The starting design is an 87-residue minibinder against a cupin domain-containing protein from Flavobacteriaceae. All structures and outcomes here are computed, and none has been checked by experiment.

Target sequence: MKQLLRFALCTALVLAVFGCKESAPATPADQSTPEAPETPKVASLEIDPLTDPLVVGKDYIQMFSDTLGVQMYLMTMKPGDSVGLHVHPDHTVYVLEGGKLMLYLDGTETMEMELPTGAGFVSGPLTDAATNIGDTEIQLIISEIYRPRE

Starting design: RRERMRRLEREVRRYVAERNRESKRKYPGLNLKRTVRREPDGFVVDTVDLDDPDNAFSFFIPAEYVEQLPQVLLLVDAIARRRRARR

Backbone model:
């Protein structure tokens, strides 16, 4: 819900000259030592916005939930839609509506992939981009799991 | 329905075995283990990199799409290979 409002408002302002803006938000959350049992609120602060699936794929995403170190959303890709290179943590995908993707693994290897409707998978970290090269709409339920496996 | 699922399970296990042989021949340094589990409406194939337990993948394929499993297994190989290369 709040994510949808954020998407609606980013009609902005392309005002570009900020190329070096991402260089140094000084992310002190990454420097937390694992010495104290704390409420985990750090997971989302460690996500690089240049490769964050929610940022890179923002035009295709309807956010369901962001809690417990897990972000769950619906991704909808119409024919020809393309998601740029992004980095998943441990993640899950359930295929609500399948179709044909061109997958770009780590930006260097491409594969055509027919995604079966009703398939599901759980994967460790993955860097990819994807284009819907079919003639049907693809819908995926995705969870990004930033909570440590422990 | 029971006979169909037994036939499909044999196909799934054959695809997995073929993928294992090809992966070992083409990428001998990539030590993957796959296991197959039958479910009522399809199959789960788990893949784990024995040298990096974090490099793991699990895929459920519905029974009516079993013929697409070789393509999925090829994808899993590619994912595991890229993860290892970045380590």
């Amino acid at each position: 819900m709040k994510q949808l409002l954020r998407f609606a408002l980013c009609t902005a302002l392309v005002l570009a000259v900020f190329g070096c803006k991402e260089s140094a938000p000084a992310t002190p959350a990454d420097q937390s030592t694992p010495e104290a049992p704390e409420t985990p609120k750090v997971a989302s602060l460690e996500i690089d916005p240049l490769t964050d699936p929610l940022v890179v794929g923002k035009d295709y995403i309807q956010m369901f939930s962001d809690t417990l170190g897990v972000q769950m959303y619906l991704m909808t890709m119409k024919p020809g839609d393309s998601v740029g290179l992004h980095v998943h943590p441990d993640h899950t995908v359930y295929v609500l509506e399948g179709g044909k993707l061109m997958l770009y693994l780590d930006g260097t290897e491409t594969m055509e992939m027919e995604l079966p409707t009703g398939a599901g998978f759980v994967s460790g970290p993955l860097t990819d981009a994807a284009t819907n090269i079919g003639d049907t709409e693809i819908q995926l339920i995705i969870s990004e799991i930033y909570r440590p496996r422990e | 329905r029971r006979e169909r699922m037994r036939r499909l399970e044999r196909e799934v296990r054959r695809y997995v075995a073929e993928r294992n042989r090809e992966s070992k021949r083409k990428y001998p340094g990539l030590n993957l283990k796959r296991t197959v589990r039958r479910e009522p409406d399809g199959f789960v194939v788990d893949t784990v990199d024995l040298d990096d337990p974090d490099n793991a993948f699990s895929f459920f394929i519905p029974a009516e799409y079993v013929e697409q499993l070789p393509q999925v297994l090829l994808l899993v190989d590619a994912i595991a290979r890229r993860r290892r290369a970045r380590r």

The binder lays its third strand alongside a target strand, with backbone hydrogen bonds from S58 to target V122 and from F60 to target G120. Around this pairing, binder F57, F59, P62 and Y65 rest on the target stretch from P116 to S123, while binder D54 forms a salt bridge with target R149.

The binder's second helix covers the neighbouring surface. Its L75 sits among target L103, L105, M111 and M113, V72 touches target M113, and Q71 hydrogen-bonds to the backbone of target E114. Further along, binder R81 and R82 form salt bridges with target E109 and D106, respectively.

Each round alters the template, meaning the best design so far, and is compared with it. Residues belong to the binder unless marked as the target's.

## Round 1: S58Y

S58Y is expected to reduce affinity, so the starting design remains the template. Serine pairs through its backbone with target V122, whereas the tyrosine variant cannot be placed reliably on the target. A bulky ring may be hard to accommodate beside the paired strands.

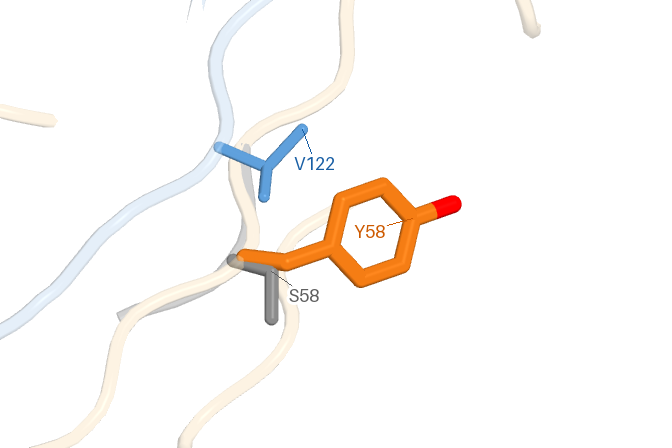
S58Y near target V122, with the variant laid onto the earlier design's pose, the old side chain in gray, the new one in orange and the target in blue. Only one of the repeated predictions is pictured each time, with dashes for its possible hydrogen bonds; the description keeps to bonds found in a majority of the models.

## Round 2: L74E

With L74E, computed binding goes up sharply, and this variant becomes the template. Leucine at this helix position only grazes target M111, while glutamate packs against it. R83 also gains contact with target G124 and a hydrogen bond to the backbone of target P125. The site may be partly exposed, suiting a side chain that can lean on methionine while keeping its charged tip in water.

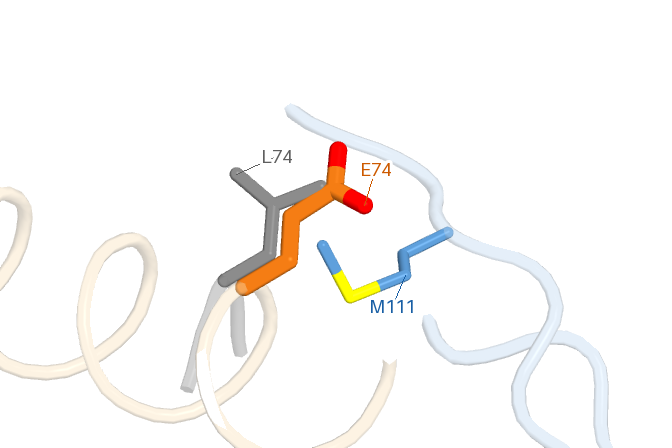
L74E beside target M111.

## Round 3: D54Q/F60L

The modelled interface deteriorates with D54Q/F60L, and neither substitution is kept. In the loop, glutamate's neutral relative glutamine replaces aspartate, trading the packing and salt bridge with target R149 for a backbone hydrogen bond. On the strand, L60 still pairs with target G120. The lost charge pair is a plausible cause, but its effect cannot be separated from that of removing the ring.

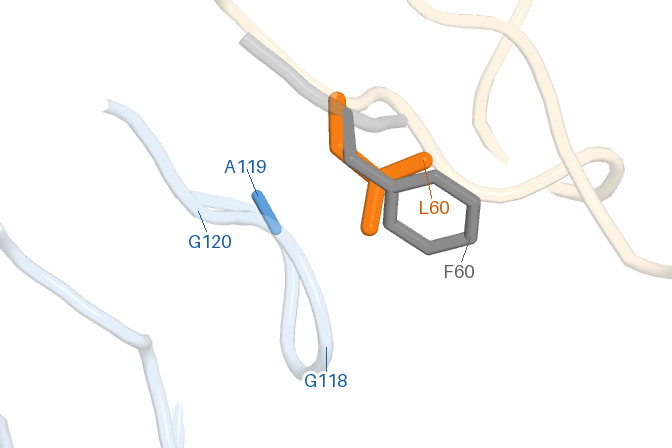
F60L with target G118, A119 and G120.

## Round 4: F60W/E74V

F60W/E74V sends computed binding steeply down. The template has F60 bonded to the backbone of target G120 and E74 against target M111, but the variant yields no dependable bound arrangement. The larger ring could crowd the strand, and valine both removes a favorable glutamate and suits helices poorly. Either or both may be responsible.

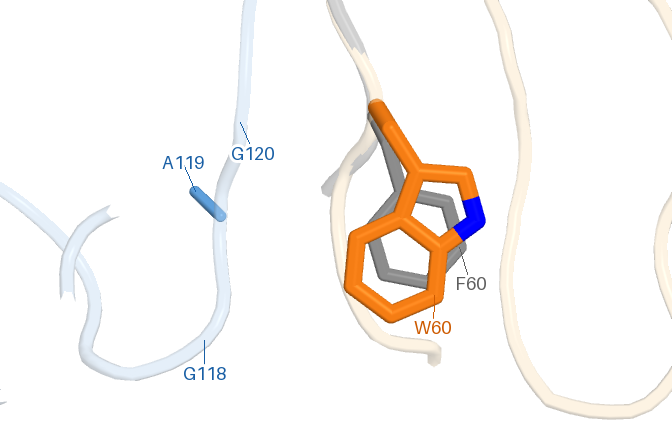
F60W alongside target G118, A119 and G120.

## Round 5: R83K

R83K leaves predicted affinity about the same, and the template keeps arginine. Lysine holds neither the contact with target G124 nor the hydrogen bond to the backbone of target P125. Nearby, R82 gives up its salt bridge with target D106 and settles against target T108. These contacts near the helix end appear to allow some rearrangement.

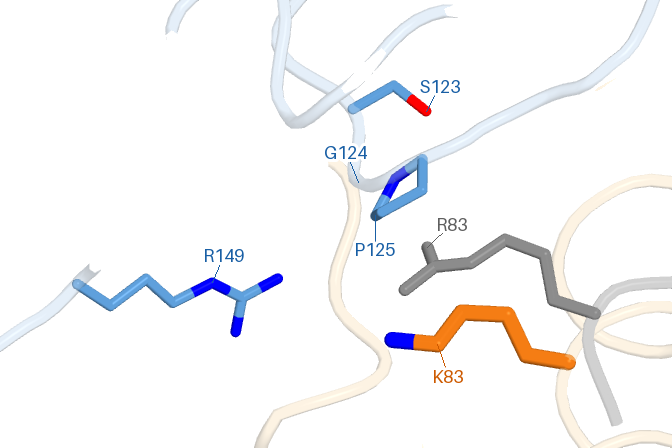
R83K near target S123, G124, P125 and R149.

## Round 6: L75K

Computed binding goes down with L75K. Leucine nestles against target L103, M111 and M113. Lysine keeps the methionine contacts and hydrogen-bonds to the backbone of target E112, but loses target L103. The binder also shifts, so that Q71 and V72 leave target M113 and Q71 loses its bond to target E114. This hydrophobic patch probably accommodates a charge poorly.

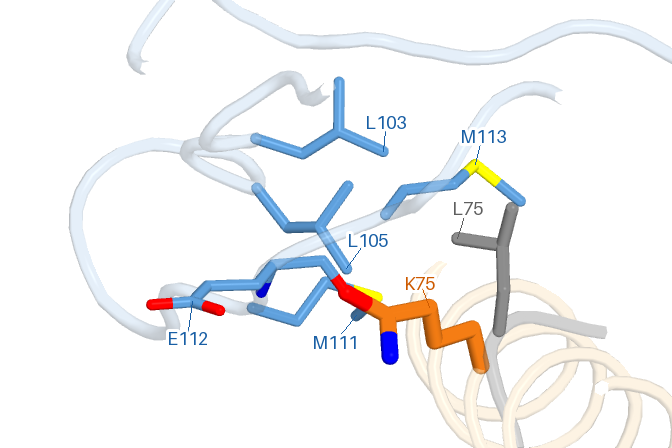
L75K among target L103, L105, M111, E112 and M113.

## Round 7: S58Q

S58Q is expected to reduce affinity greatly. The backbone hydrogen bond to target V122 survives, and the only contact lost is between Q71 and target M113. That does little to explain so large a drop, though the result agrees with round 1 in suggesting that a small side chain suits position 58.

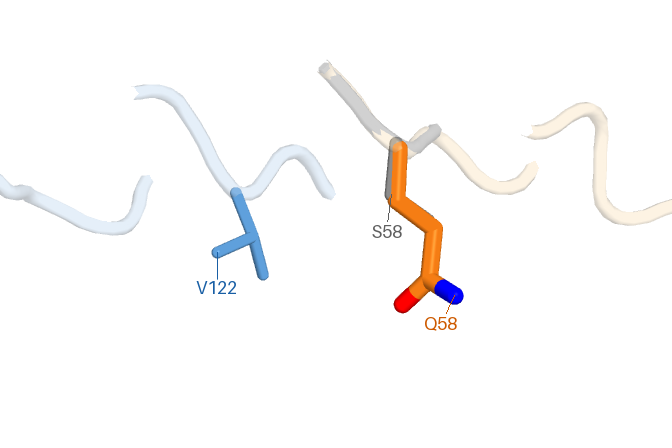
S58Q next to target V122.

## Round 8: R81A

Under R81A, the modelled interface deteriorates. Arginine forms a salt bridge with target E109, whereas the short, neutral alanine makes no lasting contact. The hydrogen bond from Q71 to the backbone of target E114 also disappears. A positive charge within reach of this acidic part of the target seems to help seat the helix.

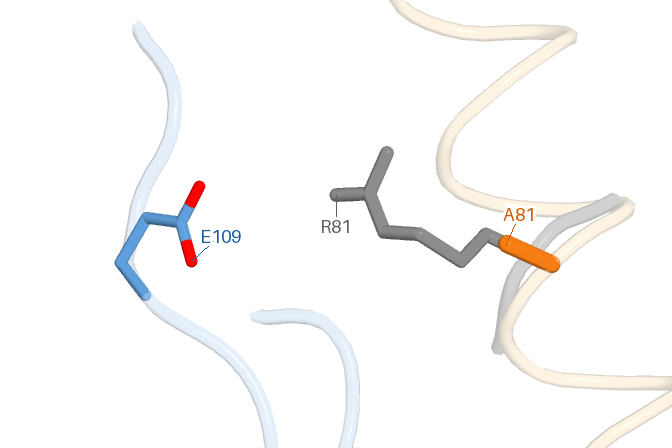
R81A and target E109.

## Round 9: Q71F

Computed binding goes far down with Q71F. In the template, glutamine lies against target M113 and hydrogen-bonds to the backbone of target E112 and E114. The phenylalanine variant has no trustworthy placement, plausibly because a ring cannot replace the amide as a partner for those backbone groups.

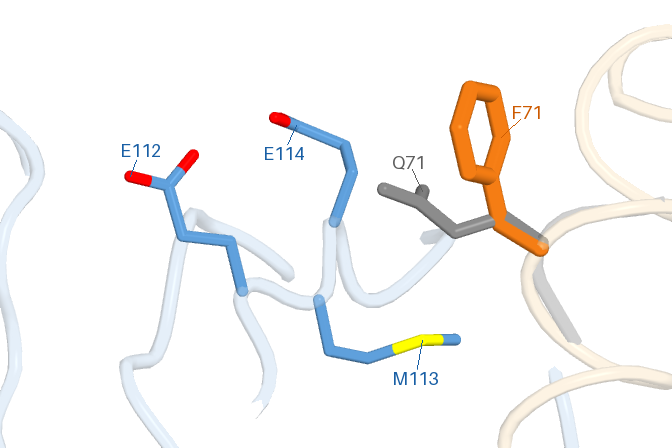
Q71F, laid onto the earlier design's pose, with target E112, M113 and E114.

## Round 10: F60L/R86Q

The modelled interface deteriorates severely with F60L/R86Q. Beforehand, F60 pairs with target G120, and R86 makes a salt bridge with target D106 and a hydrogen bond to target T127. Afterwards, the binder's position is too uncertain to assign contacts. F60L has now appeared in two unfavorable pairs without being tested alone, so the loss of the arginine may matter as much.

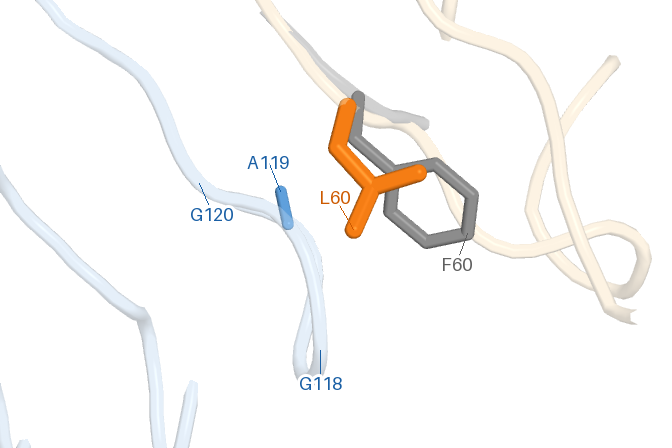
F60L beside target G118, A119 and G120.

## Round 11: Y65M/Q71L

Y65M/Q71L is expected to reduce affinity by a wide margin. The template rests Y65 on target P116 and bonds Q71 to the backbone of target E112 and E114, while the variant finds no convincing way to dock. Leucine's side chain, like phenylalanine's, cannot make those bonds, although losing the tyrosine ring against proline could also contribute.

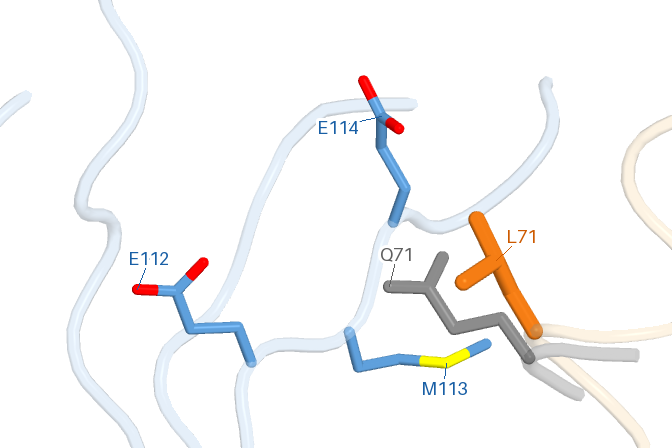
Q71L near target E112, M113 and E114.

## Round 12: A78V

A78V brings computed binding down. Alanine only brushes target L105, E109 and M111, while valine packs against target L105. Elsewhere, F59 gains contact with target A119 and R83 loses it with target G124. The contacts do not clearly explain the decline; valine's branching close to the backbone may be a cost within the helix.

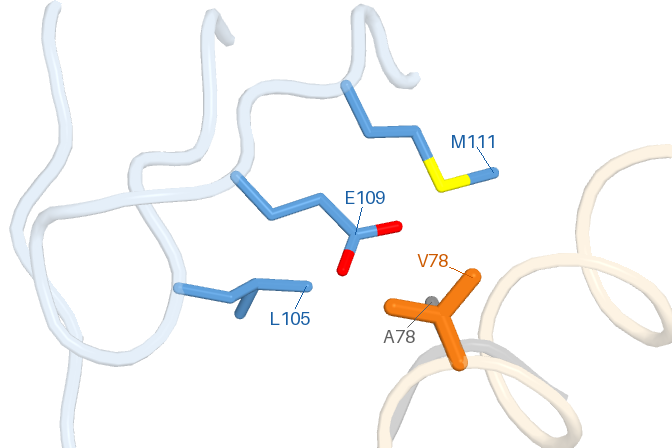
A78V with target L105, E109 and M111.

## Round 13: P62I

With P62I, the modelled interface deteriorates drastically. Proline fits against target G118 and A119 at the end of the strand pairing, and the isoleucine variant gives no reliable complex. Proline's compact ring and restricted backbone may set the local shape needed to lie close to these small residues.

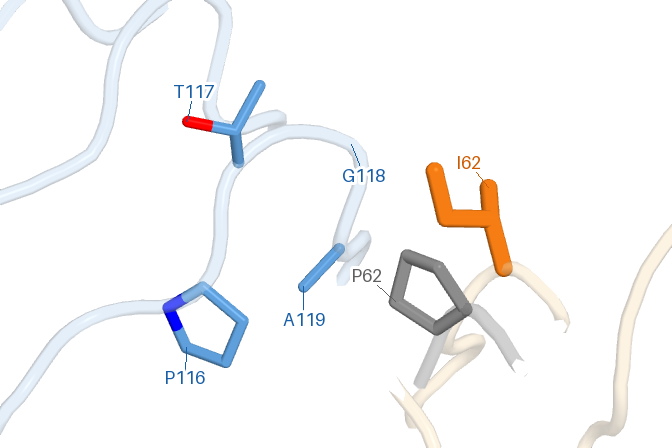
P62I near target P116, T117, G118 and A119.

## Round 14: E74K

E74K is expected to reduce affinity, leaving L74E as the template's only substitution. Lysine makes just glancing contact with target M111, where glutamate packs, and Q71 loses touch with target M113. Since lysine is also long and charged, the preference seems to be for glutamate itself, perhaps for its negative charge.

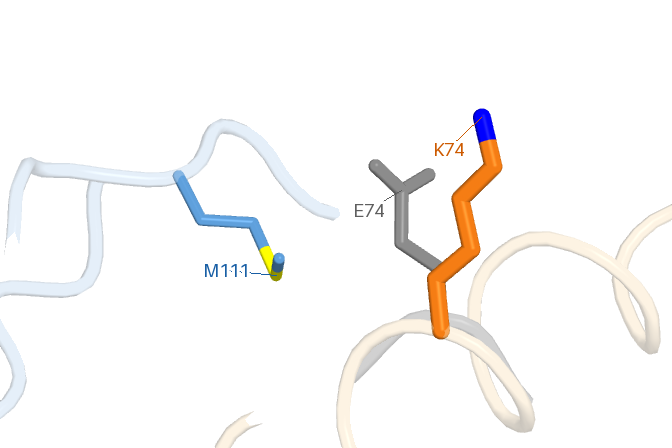
E74K beside target M111.

## Round 15: V72W

The modelled interface improves with V72W, which joins the template. Valine reaches only target M113, whereas tryptophan spans target M113, L115, P116, A119 and F121. In addition, F60 meets target G118, Q68 meets target P116 and R82 forms a salt bridge with target E109, although R83 leaves target G124. The broad ring probably fills hydrophobic space that valine leaves open.

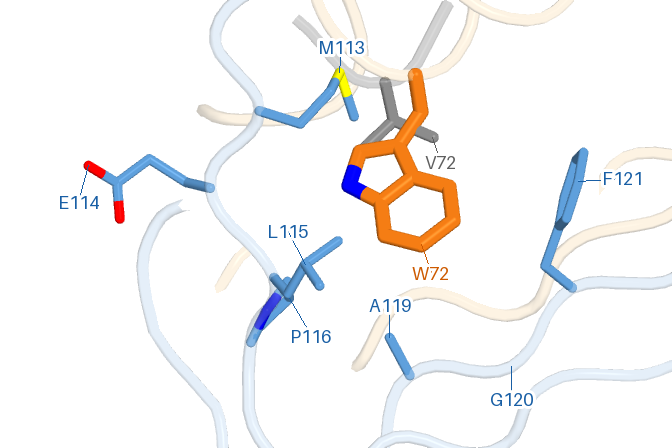
V72W among target residues including M113, L115, P116, A119 and F121.

## Round 16: A56D

A56D is expected to enhance affinity and is carried forward. Both residues make the same backbone hydrogen bond from the loop to target G124. D54 moves its packing from target R149 to target P125, while W72 loses target P116 and L75 loses target L103. These changes offer no clear reason for the gain, though aspartate may favor a suitable loop shape.

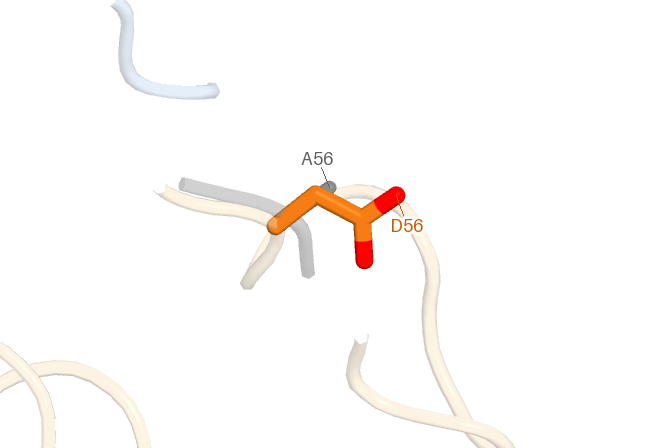
A56D, with no target residue close enough to be drawn.

## Round 17: F59L/A78R

Computed binding goes up with F59L/A78R, and both substitutions enter the template. F59 packs against target F121, which leucine only skims. At position 78, alanine's faint contacts give way to an arginine that lies along target L105 and M111, forms a salt bridge with target E109 and hydrogen-bonds to the backbone of target T110.

L75 also regains target L103, W72 exchanges target A119 for target P116, and R82 bonds to target T108. Arginine's long stem and charged tip look well matched to a hydrophobic patch with an acidic rim, but neither substitution is tested alone, so the credit belongs to the pair.

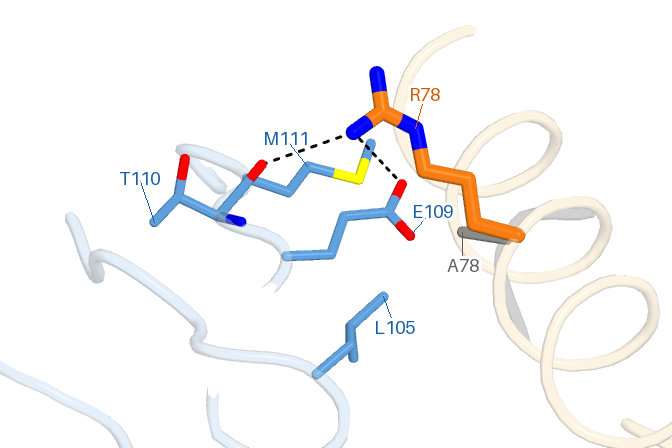
A78R with target L105, E109, T110 and M111.

## Round 18: S58K

S58K makes the modelled interface deteriorate and is not kept. The backbone bond to target V122 persists. P53 gains a backbone hydrogen bond and D56 a salt bridge, both with target R149, and R78 packs against target E109, while D54 leaves target P125. The contacts leave the decline unexplained, but once again a larger residue fares worse than serine.

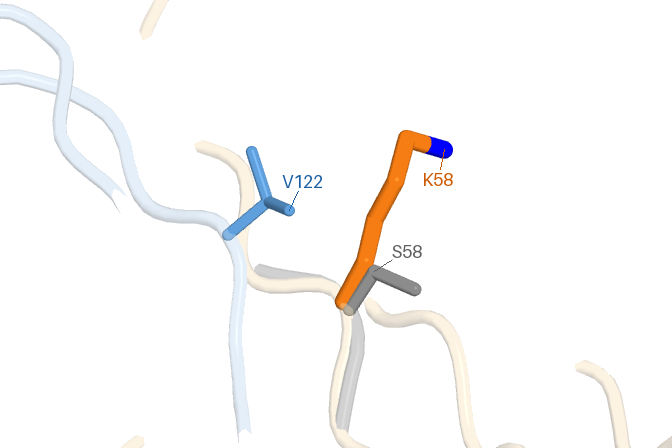
S58K next to target V122.

## Round 19: W72H/E74L

W72H/E74L is expected to reduce affinity, so the template stands. Histidine keeps target M113 and adds a hydrogen bond to the backbone of target E114, but gives up tryptophan's contacts with target L115, P116 and F121. Leucine, like glutamate, touches target M111.

L59 and I61 pick up target F121 and P116, respectively, while D56 loses its bond to target G124 and R78 loses target L105 and T110. Both substitutions remove residues favored in earlier rounds, so each may contribute.

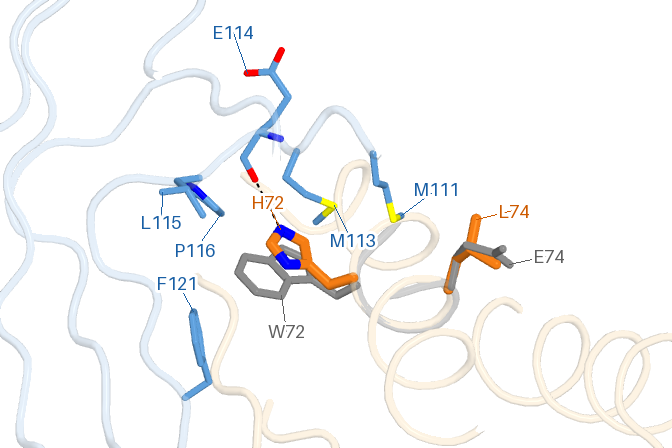
W72H/E74L with target M111, M113, E114, L115, P116 and F121.

## The best design and what the target favors

The best design comes from round 17 and carries A56D/F59L/V72W/L74E/A78R. Its interface is predicted with confidence, and its computed binding is far above that of the start.

Final sequence: RRERMRRLEREVRRYVAERNRESKRKYPGLNLKRTVRREPDGFVVDTVDLDDPDNDFSLFIPAEYVEQLPQWLELVDRIARRRRARR

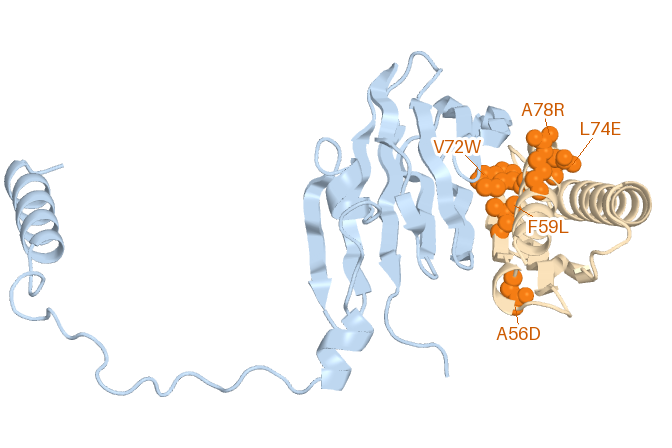
The whole final complex, with the target in pale blue, the binder in pale orange and the side chains that differ from the start as orange spheres.

The predictions favor a binder strand that pairs with target G120 and V122, together with a helix covering the adjacent hydrophobic surface. On the strand, they favor small serine at 58 and proline at 62. Phenylalanine is the safer choice at 60, though its replacements are tested only in pairs. In the preceding loop, aspartate is favored at 56, and D54 supplies a charge partner for target R149.

On the helix, the predictions favor a broad aromatic at 72 to span target M113, L115, P116 and F121, and leucine at 75 for the patch around target L103 and M111. Beside these, they favor glutamine at 71 to bond with the target backbone and glutamate at 74. Arginines at 78, 81, 82 and 86 meet the acidic rim at target D106 and E109, with the most direct support for R81. Position 83 tolerates lysine.

The changes to avoid, on these predictions, are larger side chains at 58, isoleucine at 62, hydrophobic residues at 71, lysine at 74 or 75, valine at 78 and trimming R81 to alanine.